User: The target is a nitrogen regulatory protein of the P-II family, from Sphaerotilaceae.

Target sequence: MNNKHHPKTKLTLVAEAALEPRLLAELKRHQAHVWTISEVRGAFPEGERDGDWEANRTIEIKVICEPSVADAIADAVLAKYAQDYSVVMYFSDVSVLRAERY

Starting minibinder: SRRRLIFQLRVFEGGKEVQRILFAVPADVTIEEAVRMVRSVAGDRAFRLGPLAVGDTEEEALRLARALRERLGSPDNRVELSVARVPRRRSR

Expert: Every structure and binding effect discussed here is computed, not measured.

User: Binder loop residues Arg3 and Thr57 both graze target Gln83, and Arg3 also brushes target Asp84. How does Arg3Glu/Thr57Asn affect the thermodynamic favourability of binding?

Expert: It is predicted to go down, so the start remains the incumbent. The mutant has no reliable binding pose. Glu3 may repel target Asp84, but the two mutations cannot be judged separately.

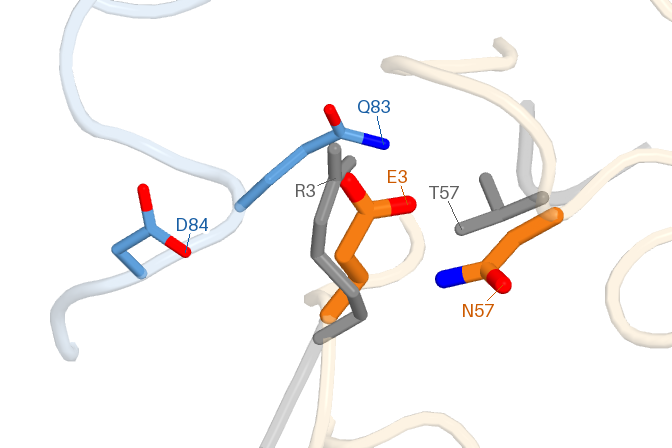
Arg3Glu/Thr57Asn overlaid on the incumbent's pose, with old side chains gray, new ones orange, and target Gln83 and Asp84 blue. In every panel, a dashed line is a polar contact in that particular model; the description keeps to bonds found in a majority of the models.

User: Binder Gln19, in strand 2, makes no lasting target contact. Imagine a version differing only by Gln19Glu. How would its affinity compare?

Expert: Its predicted affinity is lower, and its placement is uncertain. The contacts do not explain why.

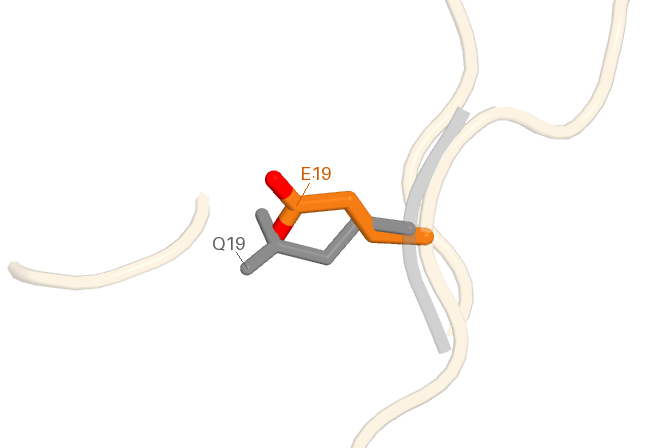
Gln19Glu overlaid on the incumbent's pose, with no target residue close enough to show.

User: Binder Arg4, in strand 1, lies against target Ala82, Gln83, Tyr85 and Ser86, hydrogen bonding to the backbones of Gln83 and Tyr85. Would ordering Arg4Leu give me a better binder?

Expert: No, a worse one is expected, with no dependable pose. Leucine probably lacks the reach and side-chain hydrogen bonding that suit this target loop.

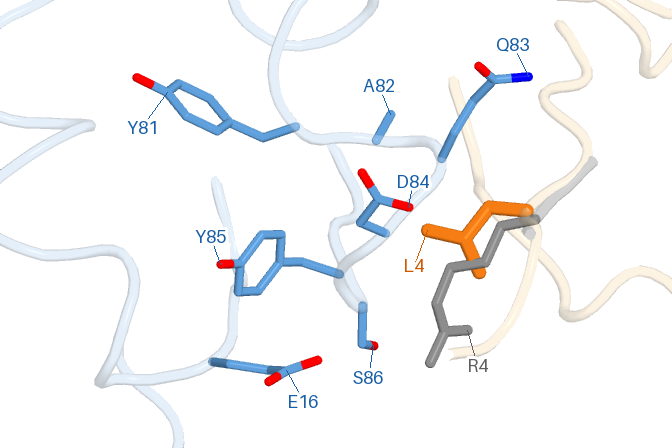
Arg4Leu overlaid on the incumbent's pose, near target Gln83, Tyr85 and Ser86.

User: Binder Val41, in helix 1, has no consistent contact with the target. Would Val41Leu be a gain or a loss for binding?

Expert: A large predicted gain, and this mutant becomes the incumbent. Leu41 reaches target Tyr90, while binder Leu22 picks up target Leu78. The extra carbon probably lets the helix close a hydrophobic gap that valine cannot span.

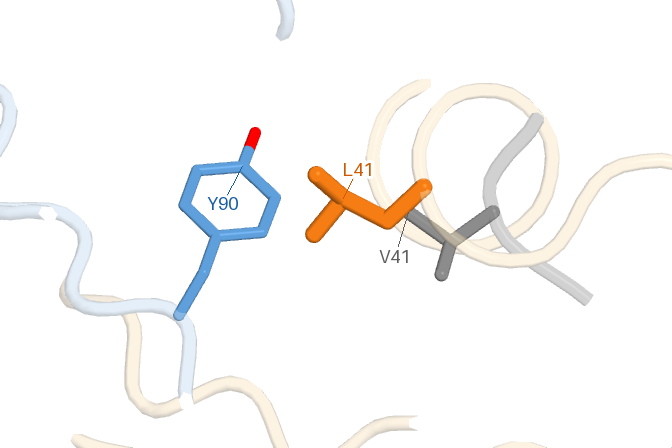
Val41Leu beside target Tyr90.

User: Binder Ile21, in strand 2, also rests on target Tyr90. Is the Ile21Lys mutant going to bind worse?

Expert: Yes, far worse in the prediction, and it finds no convincing pose. Lysine likely puts a charge where the target's ring needs a nonpolar partner.

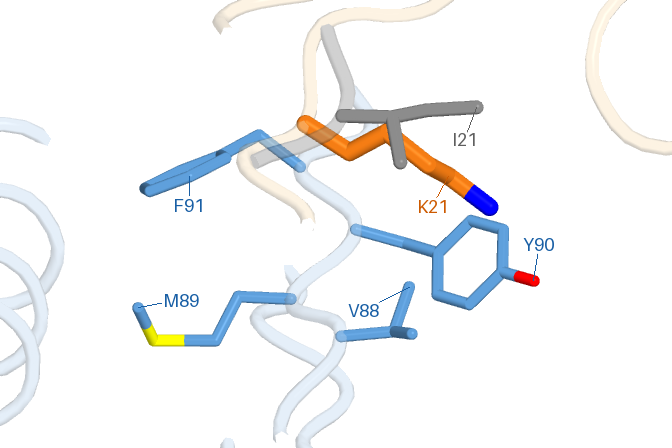
Ile21Lys overlaid on the incumbent's pose, near target Val88 through Phe91.

User: At that same contact with target Tyr90, how does Ile21Leu affect the favourability of binding?

Expert: Computed favourability drops sharply, and the pose is unresolved. Leucine matches isoleucine in size and greasiness, so shape seems to matter: isoleucine branches next to the backbone, which suits a strand and may fit the ring better.

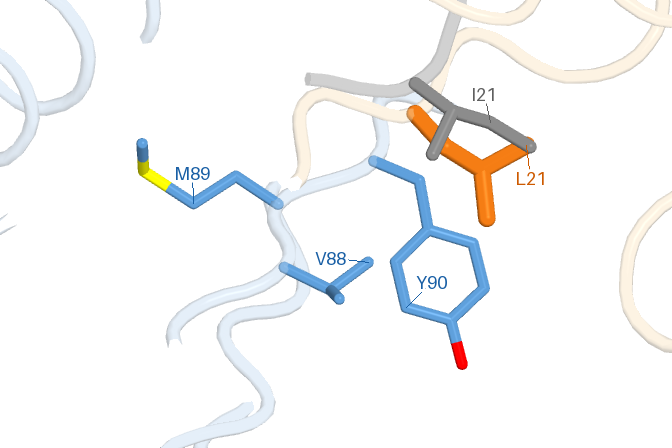
Ile21Leu beside target Val88, Met89 and Tyr90.

User: Binder Arg20, in strand 2, forms a salt bridge with target Asp71 and meets target Phe91 through packing and a backbone hydrogen bond. Binder Leu41 touches target Tyr90. How would a version with Arg20Ile/Leu41Met compare?

Expert: It has much lower modelled affinity and no trustworthy pose. Isoleucine cannot form the salt bridge, and flexible methionine may fit less snugly, but either mutation or both could be responsible.

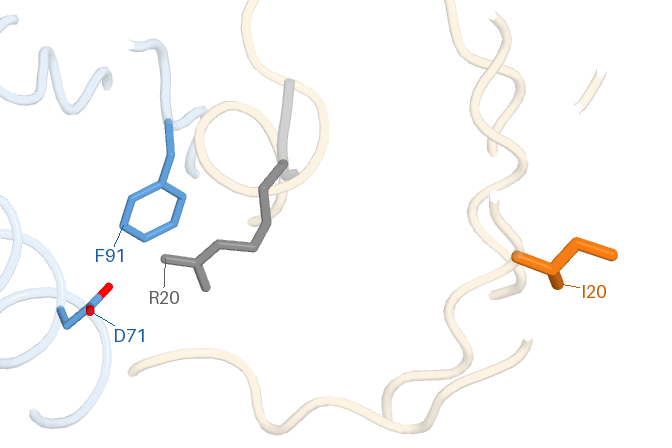
Arg20Ile overlaid on the incumbent's pose, near target Asp71 and Phe91.

User: Binder Thr57 only skims target Gln83 from its loop. Would ordering Thr57Trp get me a better binder?

Expert: No, an about equivalent one is predicted, so the incumbent stays. Trp57 still only skims that glutamine, though binder Glu33 gains contact with target Pro45. The position seems too peripheral for a large ring to help.

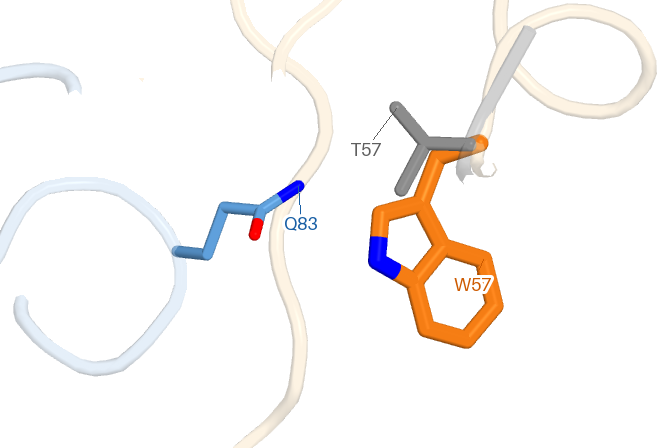
Thr57Trp beside target Gln83.

User: Binder Phe23, in strand 2, sits against target Val88. Would Phe23Trp be a gain or a loss?

Expert: A predicted loss. Trp23 keeps that contact, and binder Asp28 and Glu33 gain salt bridges with target Arg49. However, binder Arg4 loses its hydrogen bond to target Tyr85 and its packing against target Ser86. The larger ring may ease the binder away from that loop.

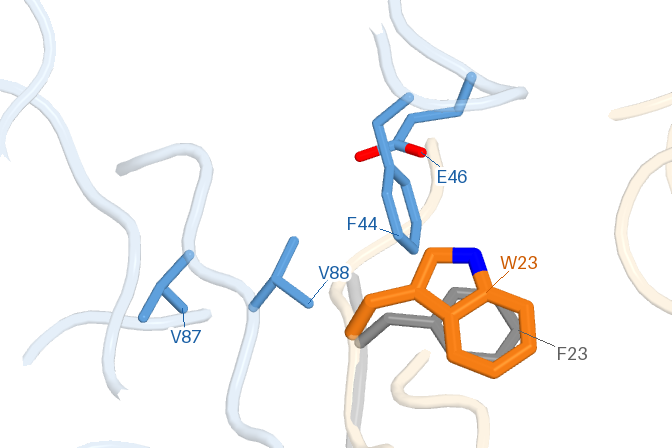
Phe23Trp among target Phe44, Glu46, Val87 and Val88.

User: Binder Val54, in a loop, leans on target Gln83 and makes a backbone hydrogen bond to it. Is Val54Thr going to bind worse?

Expert: Yes, it is expected to. Thr54 keeps that bond and adds another to the glutamine, but the packing goes, and binder Arg4 loses target Ser86. Nonpolar contact appears to be worth more here than an extra hydrogen bond.

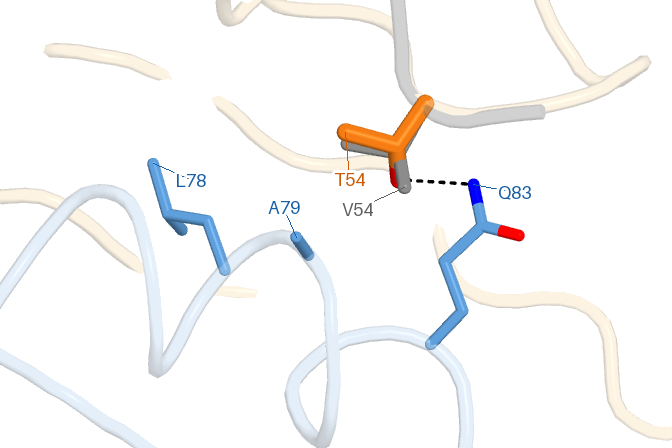
Val54Thr beside target Leu78, Ala79 and Gln83.

User: In the incumbent, binder Arg4 holds target Gln83, Tyr85 and Ser86 and forms a salt bridge with target Glu46. What does Arg4Ala do to the favourability of binding?

Expert: It falls steeply in the prediction, and no clear pose emerges. A methyl group presumably replaces neither the charge nor the long packing surface.

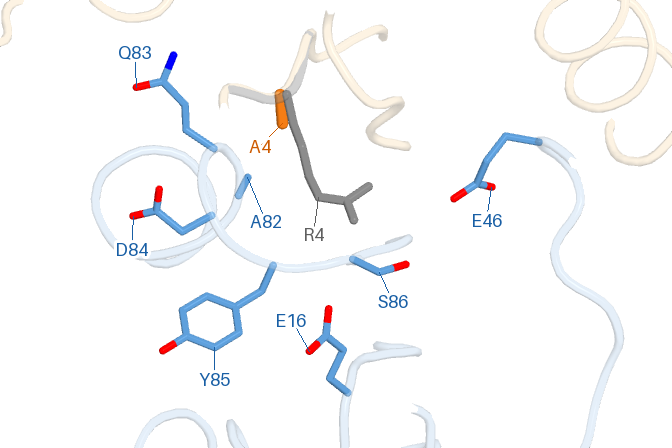
Arg4Ala overlaid on the incumbent's pose, near target Glu46, Gln83, Tyr85 and Ser86.

User: Binder Arg78, in strand 4, has no persistent target contact. If only Arg78Glu changes, how does affinity compare?

Expert: Predicted affinity is roughly unchanged, and the incumbent stays. Glu78 also finds no steady partner, though binder Met37 gains target Phe44. The charge reversal is probably tolerated because it lies outside the interface.

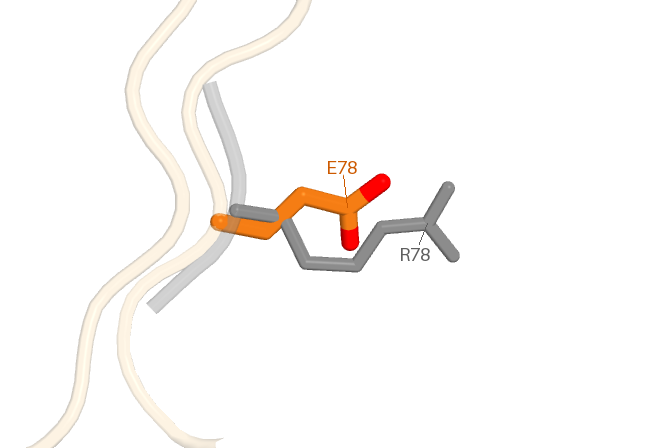
Arg78Glu, with no target residue near enough to draw.

User: Binder Arg4 also pairs its backbone with that of target Gln83. Would ordering Arg4Pro give me a better binder?

Expert: No, a far worse one is predicted, without a credible pose. Proline removes the charged side chain and the backbone NH, so it may disrupt both ways of holding the target.

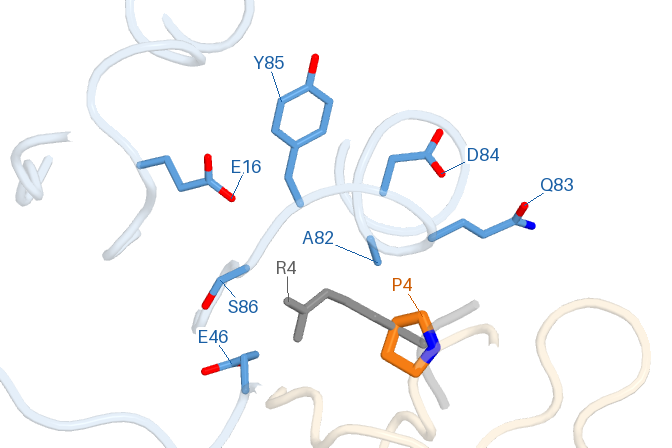
Arg4Pro near target Glu46, Gln83, Tyr85 and Ser86.

User: Binder Ile6, in strand 1, contacts target Leu78 and Ala82, while binder Ala84, in a loop, has no regular partner. Would Ile6Pro/Ala84Arg be a gain or a loss?

Expert: A computed gain, making this the incumbent. Pro6 only grazes target Leu78, and Arg84 just brushes target Asp75. Binder Glu33 gains a salt bridge with target Arg49, and binder Val54 and Val86 pick up target Ala79 and Asp75, respectively. Hydrogen bonds from binder Arg4 to target Tyr85 and binder Ala24 to target Val87 disappear, as does binder Leu41's contact with target Tyr90. The binder's loops may settle better against the target helix, but neither mutation can be credited alone.

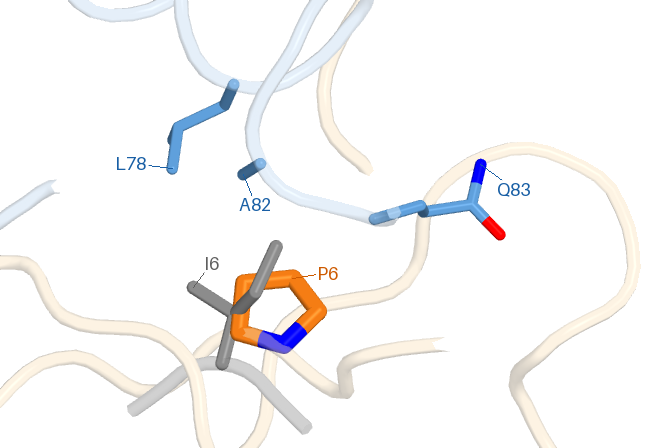
Ile6Pro beside target Leu78, Ala82 and Gln83.

User: Binder Arg4 still lies along target Gln83, Tyr85 and Ser86, with its backbone bond to Gln83. Is Arg4Trp going to bind worse?

Expert: Yes, far worse by prediction. Trp4 keeps those contacts and adds target Glu46 and Asp84, but the binder shifts. Binder Ala24, Glu33 and Met37 lose their respective interactions with target Ala82, Arg49 and Glu46. Since leucine, alanine and proline also fare worse, the site likely prefers arginine's combination of length, flexibility and charge.

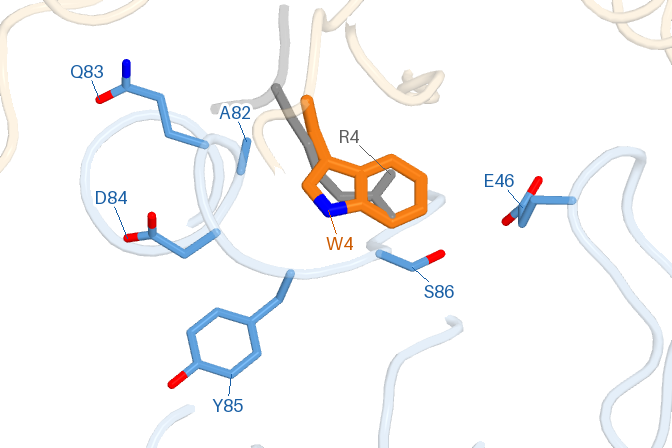
Arg4Trp among target Glu46 and Ala82 through Ser86.

User: Binder Ile21 still rests on target Tyr90. How does Ile21Phe affect the favourability of binding?

Expert: Modelled favourability goes down. Phe21 retains the contact, while binder Val54 gains target Leu78 and binder Thr57 gains target Gln83, so the contacts do not explain the decline. A preference for isoleucine's shape would fit all three substitutions here.

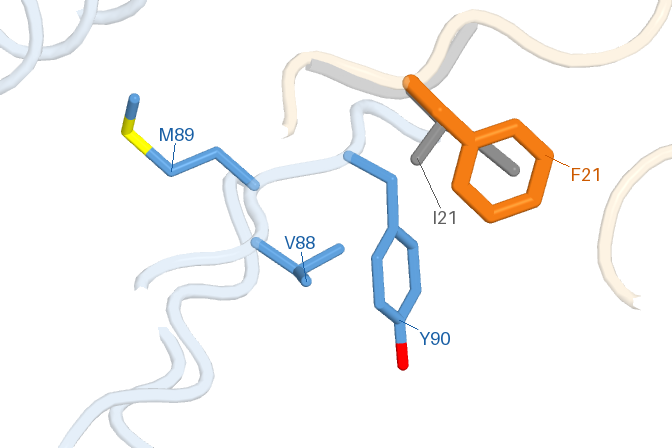
Ile21Phe beside target Val88, Met89 and Tyr90.

User: Binder Leu22, in strand 2, nestles among target Leu78, Met89 and Phe91, pairing backbones with Met89. How would a version with Leu22Ala compare?

Expert: Lower affinity is expected. Ala22 keeps both interactions with the methionine but misses the other two residues, while binder Thr57 gains target Gln83. The short side chain probably leaves a hydrophobic hollow underfilled.

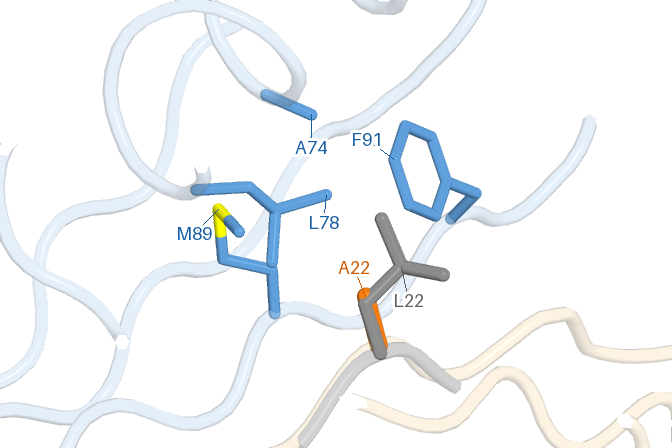
Leu22Ala among target Ala74, Leu78, Met89 and Phe91.

User: Binder Val29, in a loop, lightly touches target Arg49. Would ordering Val29Ala give me a better binder?

Expert: Yes, a better one is predicted, and it becomes the incumbent. Ala29 has no lasting target contact, and binder Glu33 loses its salt bridge with target Arg49. These changes leave the improvement unexplained.

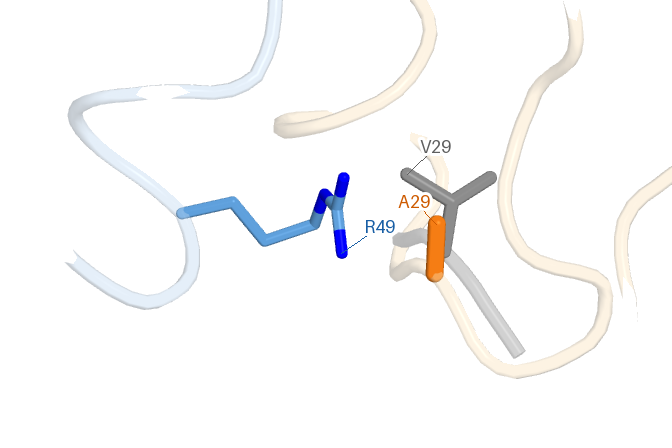
Val29Ala near target Arg49.

User: Which design is best overall?

Expert: The one carrying Ile6Pro/Val29Ala/Val41Leu/Ala84Arg, which is predicted to bind far better than the start and has a confidently modelled interface.

Its sequence: SRRRLPFQLRVFEGGKEVQRILFAVPADATIEEAVRMVRSLAGDRAFRLGPLAVGDTEEEALRLARALRERLGSPDNRVELSVRRVPRRRSR

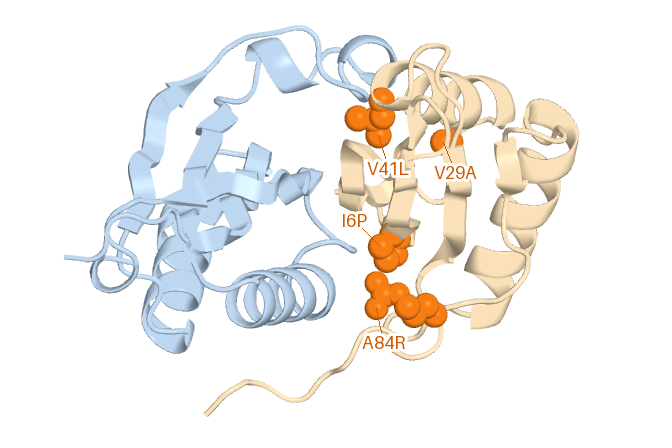
The final complex, with the target pale blue, the binder pale orange and the side chains of Ile6Pro/Val29Ala/Val41Leu/Ala84Arg as orange spheres.

User: What does this target want from a binder?

Expert: The predictions favour a binder strand that pairs backbones with target Met89 and Phe91. Along it, binder Arg20 offers a positive charge to target Asp71, Ile21 a beta-branched hydrophobe to target Tyr90, Leu22 enough bulk to reach target Leu78 and Phe91, and Phe23 a single ring to target Val88.

Around that strand, they favour binder Arg4 against target Glu46 and the Gln83 loop, binder Leu41 reaching toward target Pro45 and Tyr90, and a nonpolar binder Val54 against target Ala79 and Gln83.

They argue against replacing binder Arg4 or Ile21, shrinking Leu22, enlarging Phe23 or making Val54 polar, even where the mutant gains contacts.